# Fitting a nanobody to the sheet face of RsfS

The surface this nanobody covers on RsfS, a ribosomal silencing factor from Actinomycetota, is a stretch of β-sheet bordered by loops and a helical region. It mixes aromatic and aliphatic side chains with a few acidic ones. All structures here are computed, and each effect on binding is a prediction from the modelled interface, with nothing measured.

Target: MEAQEIVEIAAQAAAEKLATDISIIDVSSIFVITDYFMICSGQTGRQVQTIAENIEDKLRELKVRKIGLEGDKEKSWILLDFGAVIVHIFTQEQRNFYQLEKLWSDAPRRTWETG

Starting nanobody: QVQLVESGGGLVQAGGSLRLSCAVSGRTISTFIMGWFRQAPGKEREFVAGIRGSTGLAYVADSAKGRFTISRDNAKNSVYLQMDSLKPEDTALYYCAALDAKSPFYLKGEEDADYWGQGTQVTVSS

Co-folded model of the target and the binder:
């Protein structure tokens, strides 16, 4: 499955669980294997976990398996690694604190819109 | 105690290759974001490549793209920098660095690192 398809499925799965500010960043010029970052927000650690689980479930149905996982105990941040796509899910507070997408400010990006 | 020990530096002709190693003791590399930095004479220490030890997610500086590859071996608790198509401008002291991986940050600036190795010299002759 192509990286663009993976990241779009991840974005739709995040939106289904009411993730906000879903940003897709083309990092293929920066990272060796990874083509896209997806960064999004939940309101609570519980919602962050629910977003992560739905993304993983949707991709697993399509035979795309998670190859890595990171996060804190409170679930204020979760990283899902699918190889070609890296997903970062934050609480809004932690997203504002870390401002991770500013590290790649020159990379092409788009906001996921789900009407 | 966390220790980072670099090896594999040396003298090589332009166009050649070297493989640097960083052996980590005290903690497993899966708990770190690992990286390579370099410092040429009279210049500031600059980022070369980084890797998240838990996932293997790797990234490189523009100057290293297409020529250098960072990798890890969790069984040997080591990180490597494969340097190909070496140029005289790559001459520098190369440092291994580590940052606590329980953070969403990426290791890109020298101020980000929690631990440093002592460096291994790479000299590229024309």
């Amino acid at each position: 499955m192509e990286a663009q398809e993976i990241v779009e499925i991840a974005a739709q799965a995040a939106a289904e669980k009411l993730a906000t500010d879903i940003s897709i960043i083309d990092v293929s010029s920066i990272f060796v294997i990874t083509d896209y970052f997806m960064i999004c927000s939940g309101q609570t650690g519980r919602q962050v976990q629910t977003i992560a689980e739905n993304i993983e479930d949707k991709l697993r149905e399509l035979k795309v398996r998670k190859i890595g996982l990171e996060g804190d105990k409170e679930k204020s941040w979760i990283l899902l690694d699918f190889g070609a796509v890296i997903v970062h899910i934050f609480t809004q507070e932690q997203r504002n604190f870390y401002q991770l997408e500013k590290l790649w400010s020159d990379a092409p990006r788009r906001t996921w819109e789900t009407g | 105690q966390v220790q980072l020990v670099e090896s594999g530096g040396g003298l090589v002709q332009a166009g050649g290759s070297l493989r640097l190693s960083c052996a980590v003791s005290g903690r497993t590399i899966s708990t770190f974001i690992m990286g390579w930095f370099r410092q040429a004479p009279g210049k500031e220490r600059e980022f070369v490549a980084g890797i998240r030890g838990s996932t293997g997610l790797a990234y490189v500086a523009d100057s290293a793209k297409g020529r250098f590859t960072i990798s890890r071996d969790n069984a040997k608790n080591s990180v490597y920098l494969q340097m190909d198509s070496l140029k005289p401008e790559d001459t520098a002291l190369y440092y291994c660095a580590a940052l606590d991986a329980k953070s969403p940050f990426y290791l890109k600036g020298e101020e980000d690192a929690d631990y440093w190795g002592q460096g291994t010299q790479v000299t590229v002759s024309s």

Numbering runs sequentially along each chain, without an antibody scheme. The binder's CDR2 loop reaches from target E70 across to F31, while its CDR3 lies against target W77, H88 and the helical residues Y98, L100 and L103. Each design adds mutations to the current lead, initially the starting nanobody, and is compared with it.

## CDR3 and the patch around target H88

According to the prediction, the L57I/Y106A variant binds worse than the current lead. In the lead, binder L57 rests on target F31 and I86. Binder Y106 sits among target F31, F37, H88, L100, L103 and W104, and hydrogen-bonds to H88. The variant has no reliable placement. Removing so well surrounded a ring is the likelier cause, though the pair cannot separate the mutations.

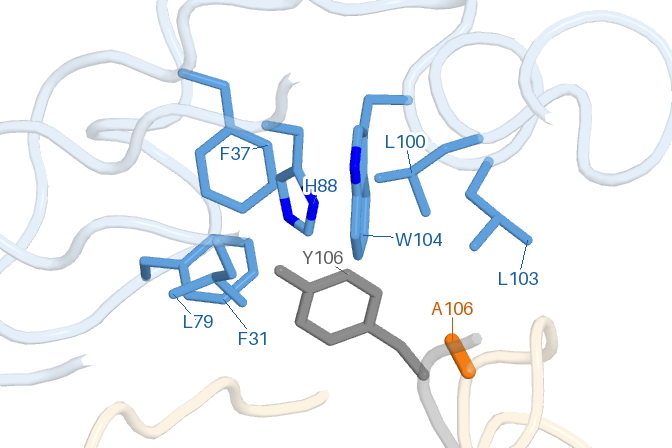
Y106A overlaid on the earlier pose, with the old side chain gray, the new one orange and target residues, including F37, H88 and W104, blue. These views use one predicted model apiece and draw its polar contacts as dashes; the text counts only contacts that most of the models share.

For Y106H, the computed verdict is detrimental, and again the pose is uncertain. Histidine keeps a ring and can hydrogen-bond, but it is shorter and more polar than tyrosine. It probably cannot fill this greasy patch and reach target H88 in the same way.

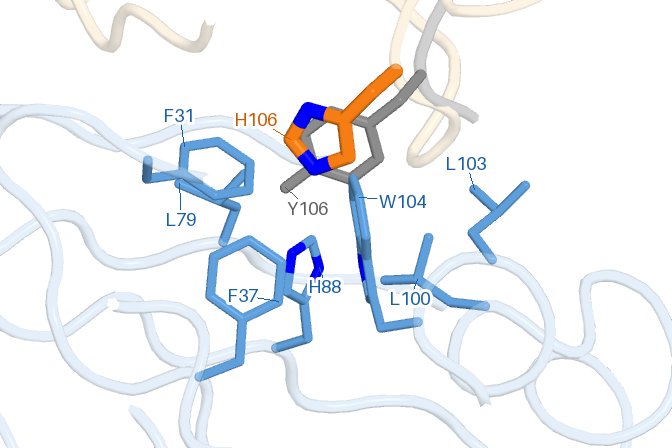
Y106H near target F37, H88, L100 and W104.

## The strand carrying target E70

With T55V/P104M, the binder is predicted to bind more tightly. Valine swaps threonine's hydroxyl for a methyl, and its contact moves from target E70 to G68, where the absent side chain leaves room. Binder P104 lies against target W77, F90 and Y98, whereas methionine only grazes Y98. Binder F105 gains target W77, L79 and H88, although Y106 loses its packing against H88. The benefit may come from CDR3 resettling, from valine, or from both. Both mutations enter the lead.

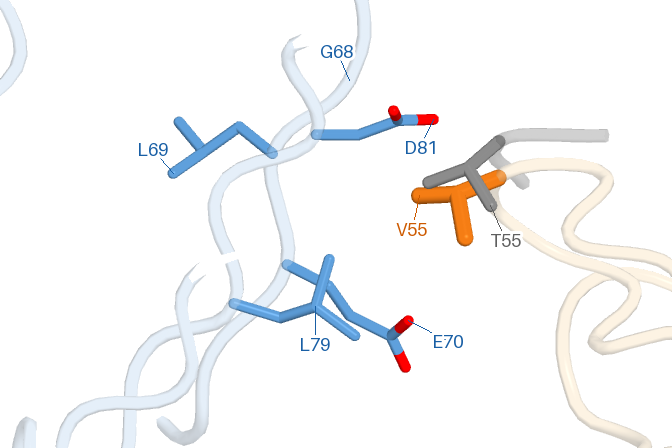
T55V beside target G68, L69 and E70.

Given S54D/A101K, the model expects greatly diminished binding. In the lead, binder S54 hydrogen-bonds to target E70, which binder A101 just brushes. No dependable pose emerges for the variant. Aspartate would put like charges together, and lysine, although opposite in charge, may crowd the site. Either could be responsible.

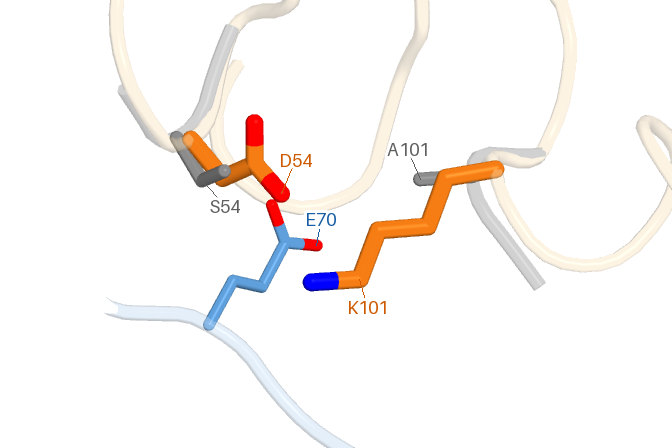
S54D/A101K overlaid on the earlier pose beside target E70.

## CDR2 across the sheet

The predicted interaction benefits from L57I alone. Leucine touches target L79 and I86, and isoleucine keeps both while adding F31 and D81. Binder Y106 also regains its packing on target H88. The side chains are the same size, so branching nearer the backbone seems to suit this part of the sheet. This also points to Y106A as the trouble in the first design. L57I is carried forward.

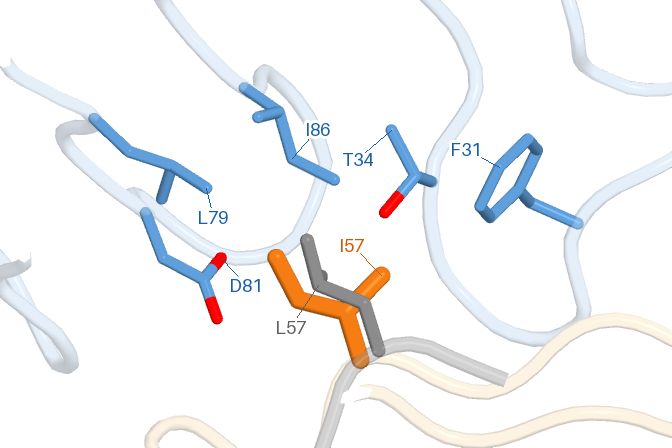
L57I among target F31, L79, D81 and I86.

The Y59I variant is predicted to bind far worse than the current lead. Binder Y59 lies against target I30 and F31, and with isoleucine the complex cannot be placed with confidence. Hydrophobicity alone appears insufficient here, perhaps because this target loop needs a broad, flat ring to lean on.

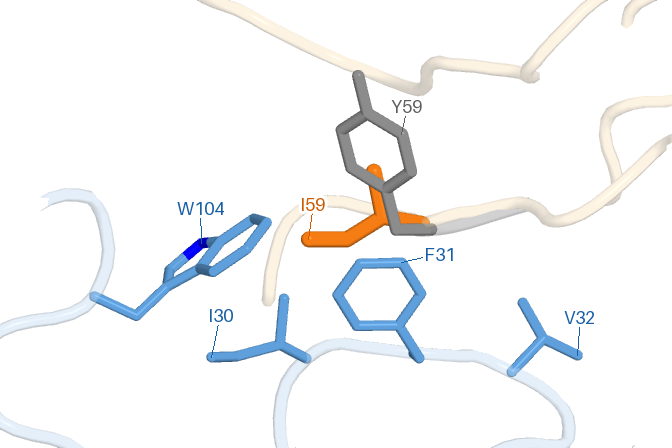
Y59I overlaid on the earlier pose near target I30, F31 and W104.

For R52Y, the computed verdict is strongly detrimental. Binder R52 forms a salt bridge with target E70, which neutral tyrosine cannot reproduce, and the variant finds no convincing pose. The charge pair plausibly fixes this end of CDR2, although a rigid ring may also fit poorly.

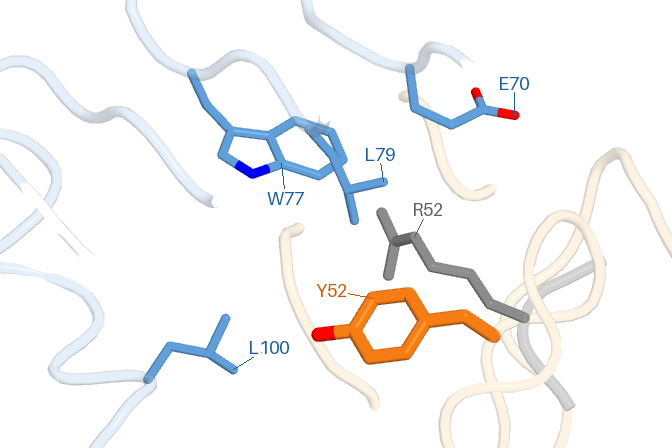
R52Y overlaid near target E70, W77 and L79.

## Both loops and the target's aromatic surface

With Y106F, the binder appears in the model to bind far less tightly, and its placement becomes unreliable. Phenylalanine keeps the ring but lacks the hydroxyl, the likely partner of target H88. Together with the alanine and histidine designs, this suggests that the site needs both a large ring and a polar group at its tip.

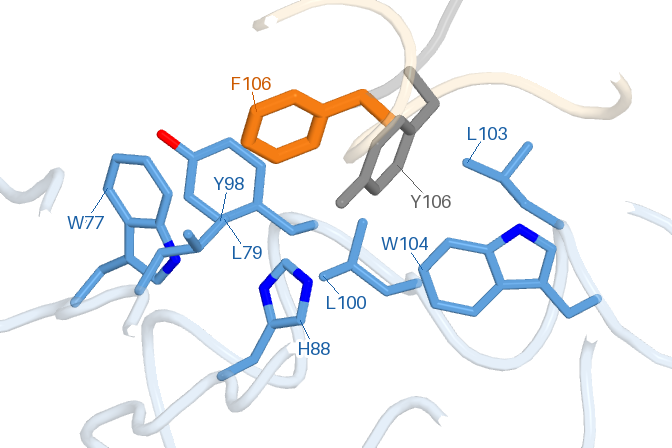
Y106F near target H88, L100, L103 and W104.

Given S54P/F105Y, the model expects diminished binding. Proline still touches target E70 but gives up serine's hydrogen bond. Binder F105 spans target W77, L79, H88, F90 and Y98, while tyrosine keeps only Y98 and turns toward L100 and L103. Binder M104 takes over W77 and F90, but binder V55 leaves target G68 and binder K102 loses a backbone hydrogen bond to Y98. Neither mutation can be singled out.

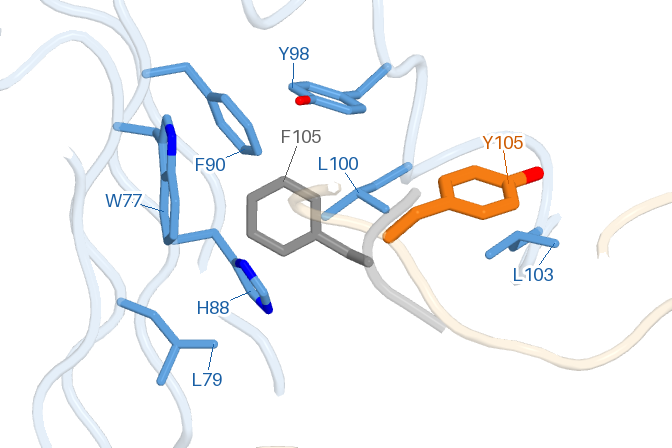
F105Y among target W77, H88, Y98 and L100.

The predicted interaction suffers badly with V55K/S103L. In the lead, binder V55 sits on target G68, and binder S103 only skims target F97 and Y98. Both replacements are larger, and lysine adds a charge. Crowding at either site is conceivable, but the variant gives no trustworthy pose to inspect.

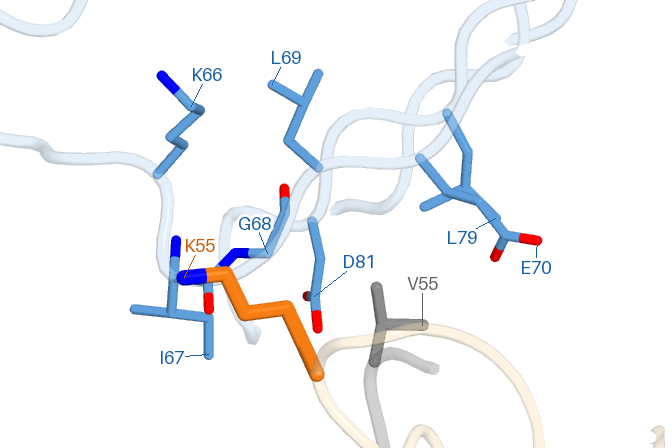
V55K overlaid on the earlier pose near target G68, E70 and D81.

According to the prediction, the I57L/S103P variant binds far worse than the current lead. Leucine keeps target F31 and I86 but loses L79 and D81. Proline, unlike serine, settles against target W77, F90 and Y98, and the pose shifts, bringing binder M104 onto target F37, I39 and H88. Meanwhile binder Y59 leaves target I30, binder V60 loses its backbone hydrogen bond to I30, and binder K65 loses its bond to the backbone of target S28. New packing at one edge seems to cost the hold on the other.

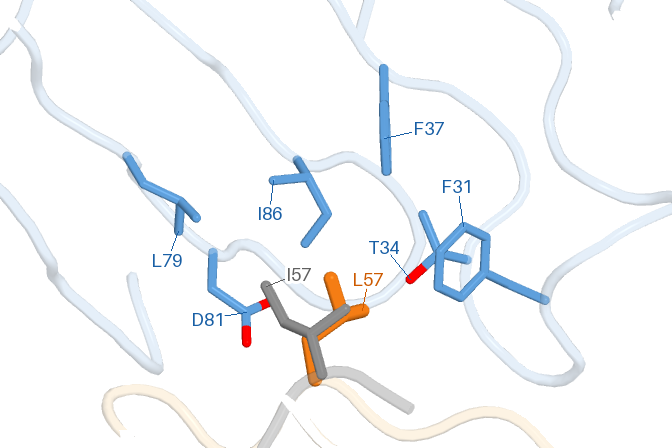
I57L near target F31, L79, D81 and I86.

For F105E, the computed verdict is detrimental. Of phenylalanine's target partners, glutamate keeps only Y98. Binder K102 loses its backbone hydrogen bond to Y98, and binder Y106 its packing on target H88. Gains elsewhere, such as binder R52 on target L79, do not compensate. A carboxylate is probably unwelcome beside this largely nonpolar surface.

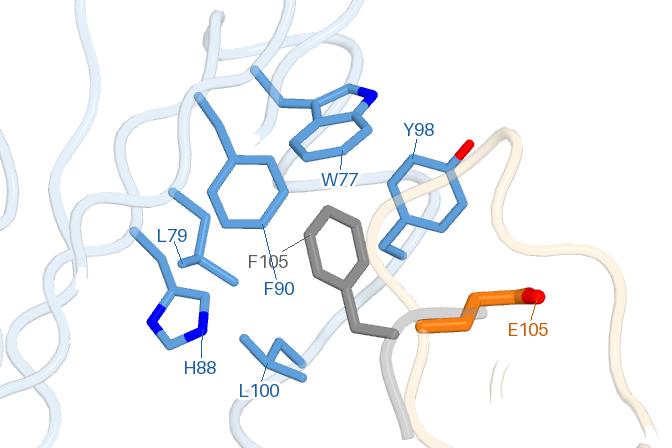
F105E near target W77, F90 and Y98.

With S54L/F105T, the binder is predicted to bind more tightly. Leucine packs against target E70 without serine's hydrogen bond. Threonine, like glutamate before it, touches only target Y98, but it is small and neutral, and binder R52 and M104 both move onto target W77. Neighbours may thus cover some of the surface the ring vacates. Neither the ring nor the serine hydrogen bond appears essential, though the credit belongs to the pair. Both mutations join the lead.

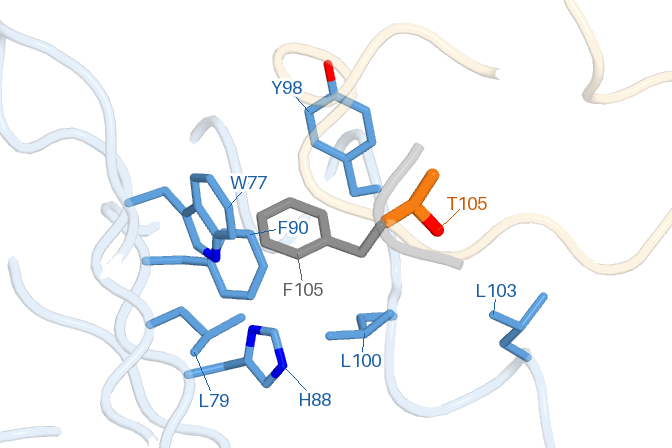
F105T near target W77, F90 and Y98.

## The edges at target E70 and Y98

Given R52Y/V55I, the model expects greatly diminished binding, with no credible pose. In the lead, binder R52 pairs with target E70 and lies across W77 and L79, while binder V55 touches G68 and E70. R52Y alone is already very costly in the earlier prediction, so this says little about isoleucine.

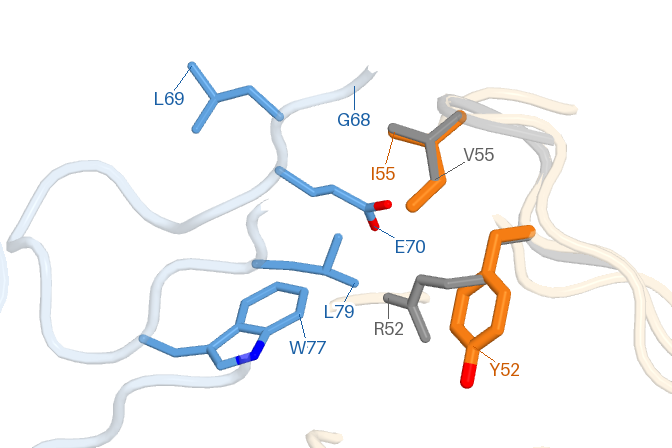
R52Y/V55I overlaid on the earlier pose near target G68, E70 and W77.

The predicted interaction suffers badly with I57V/S103Y. The shorter valine keeps target F31 and I86 but no longer reaches L79 or D81. Tyrosine presses on target Y98, which serine only grazes. CDR2 also loosens, as binder R52, L54 and V55 lose their packing on target W77, E70 and G68, respectively.

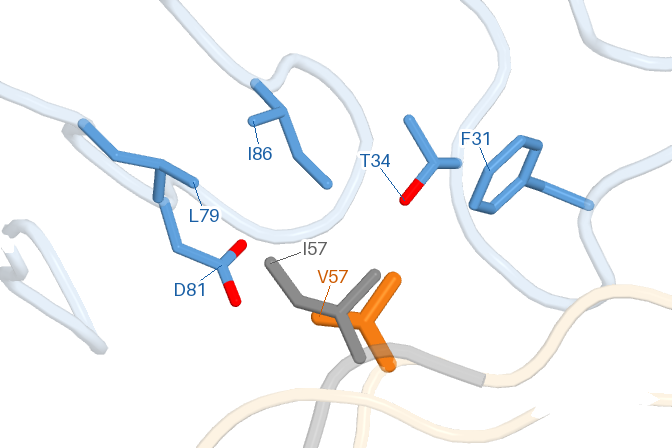
I57V near target F31, L79, D81 and I86.

With S103Y alone, the prediction is again for far worse binding than the current lead. Tyrosine meets target Y98, and binder K65 gains a hydrogen bond to the backbone of target F31, so the contacts do not explain the decline. Serine may matter for the shape of CDR3. Because this mutation suffices for a large drop, the cost of I57V remains unknown.

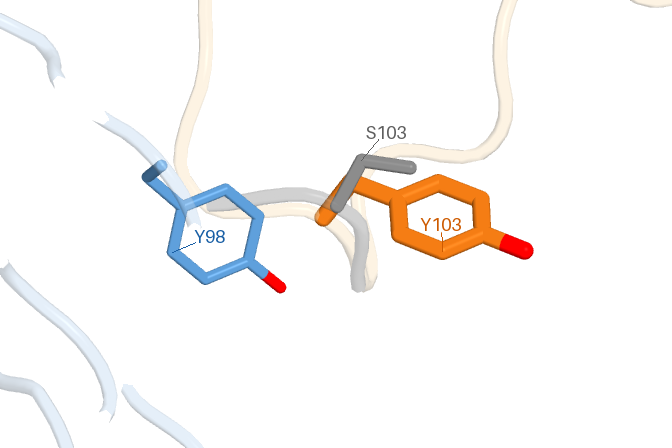
S103Y beside target Y98.

## The complete interface

The best design carries S54L/T55V/L57I/P104M/F105T. Its predicted binding is far better than that of the starting nanobody, and the modelled interface is moderately confident.

Final nanobody: QVQLVESGGGLVQAGGSLRLSCAVSGRTISTFIMGWFRQAPGKEREFVAGIRGLVGIAYVADSAKGRFTISRDNAKNSVYLQMDSLKPEDTALYYCAALDAKSMTYLKGEEDADYWGQGTQVTVSS

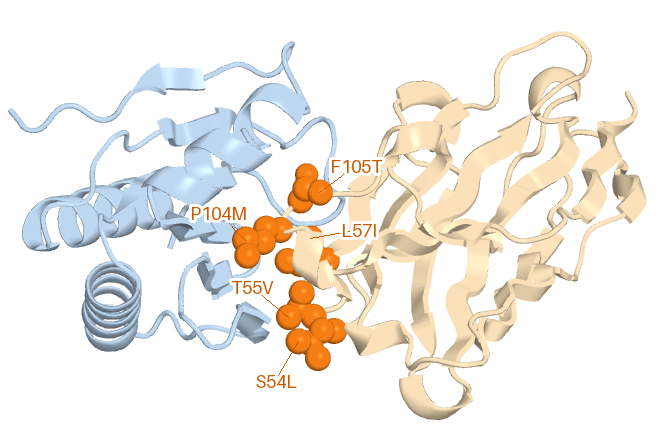
The final complex, with the target pale blue, the binder pale orange and side chains that differ from the start as orange spheres.

The predictions favor three anchors on the binder. Y106 fills the patch formed by target F31, F37, L100, L103 and W104 while hydrogen-bonding to H88. R52 supplies a positive charge for target E70, and Y59 lays a ring against target I30, F31 and W104. Beside it, binder A58 and V60 make backbone hydrogen bonds to target V32 and I30.

Between the anchors, the predictions favor nonpolar side chains of the right shape. Isoleucine at binder position 57 has the clearest support, spanning target F31, L79, D81 and I86. Binder L54 and V55 cover target E70 and G68, M104 ends up against target D72, W77, F90, Q94 and Y98, and a small, neutral T105 touches Y98. These four are supported only as pairs.

The predictions argue against replacing the anchors, even with phenylalanine at 106, and against glutamate at binder position 105. Aspartate facing target E70 and lysine at binder position 55 are suspect, though neither is tested alone. Binder position 103 is best left as serine: despite its faint contact with the target, every design that changes it is predicted to bind far worse.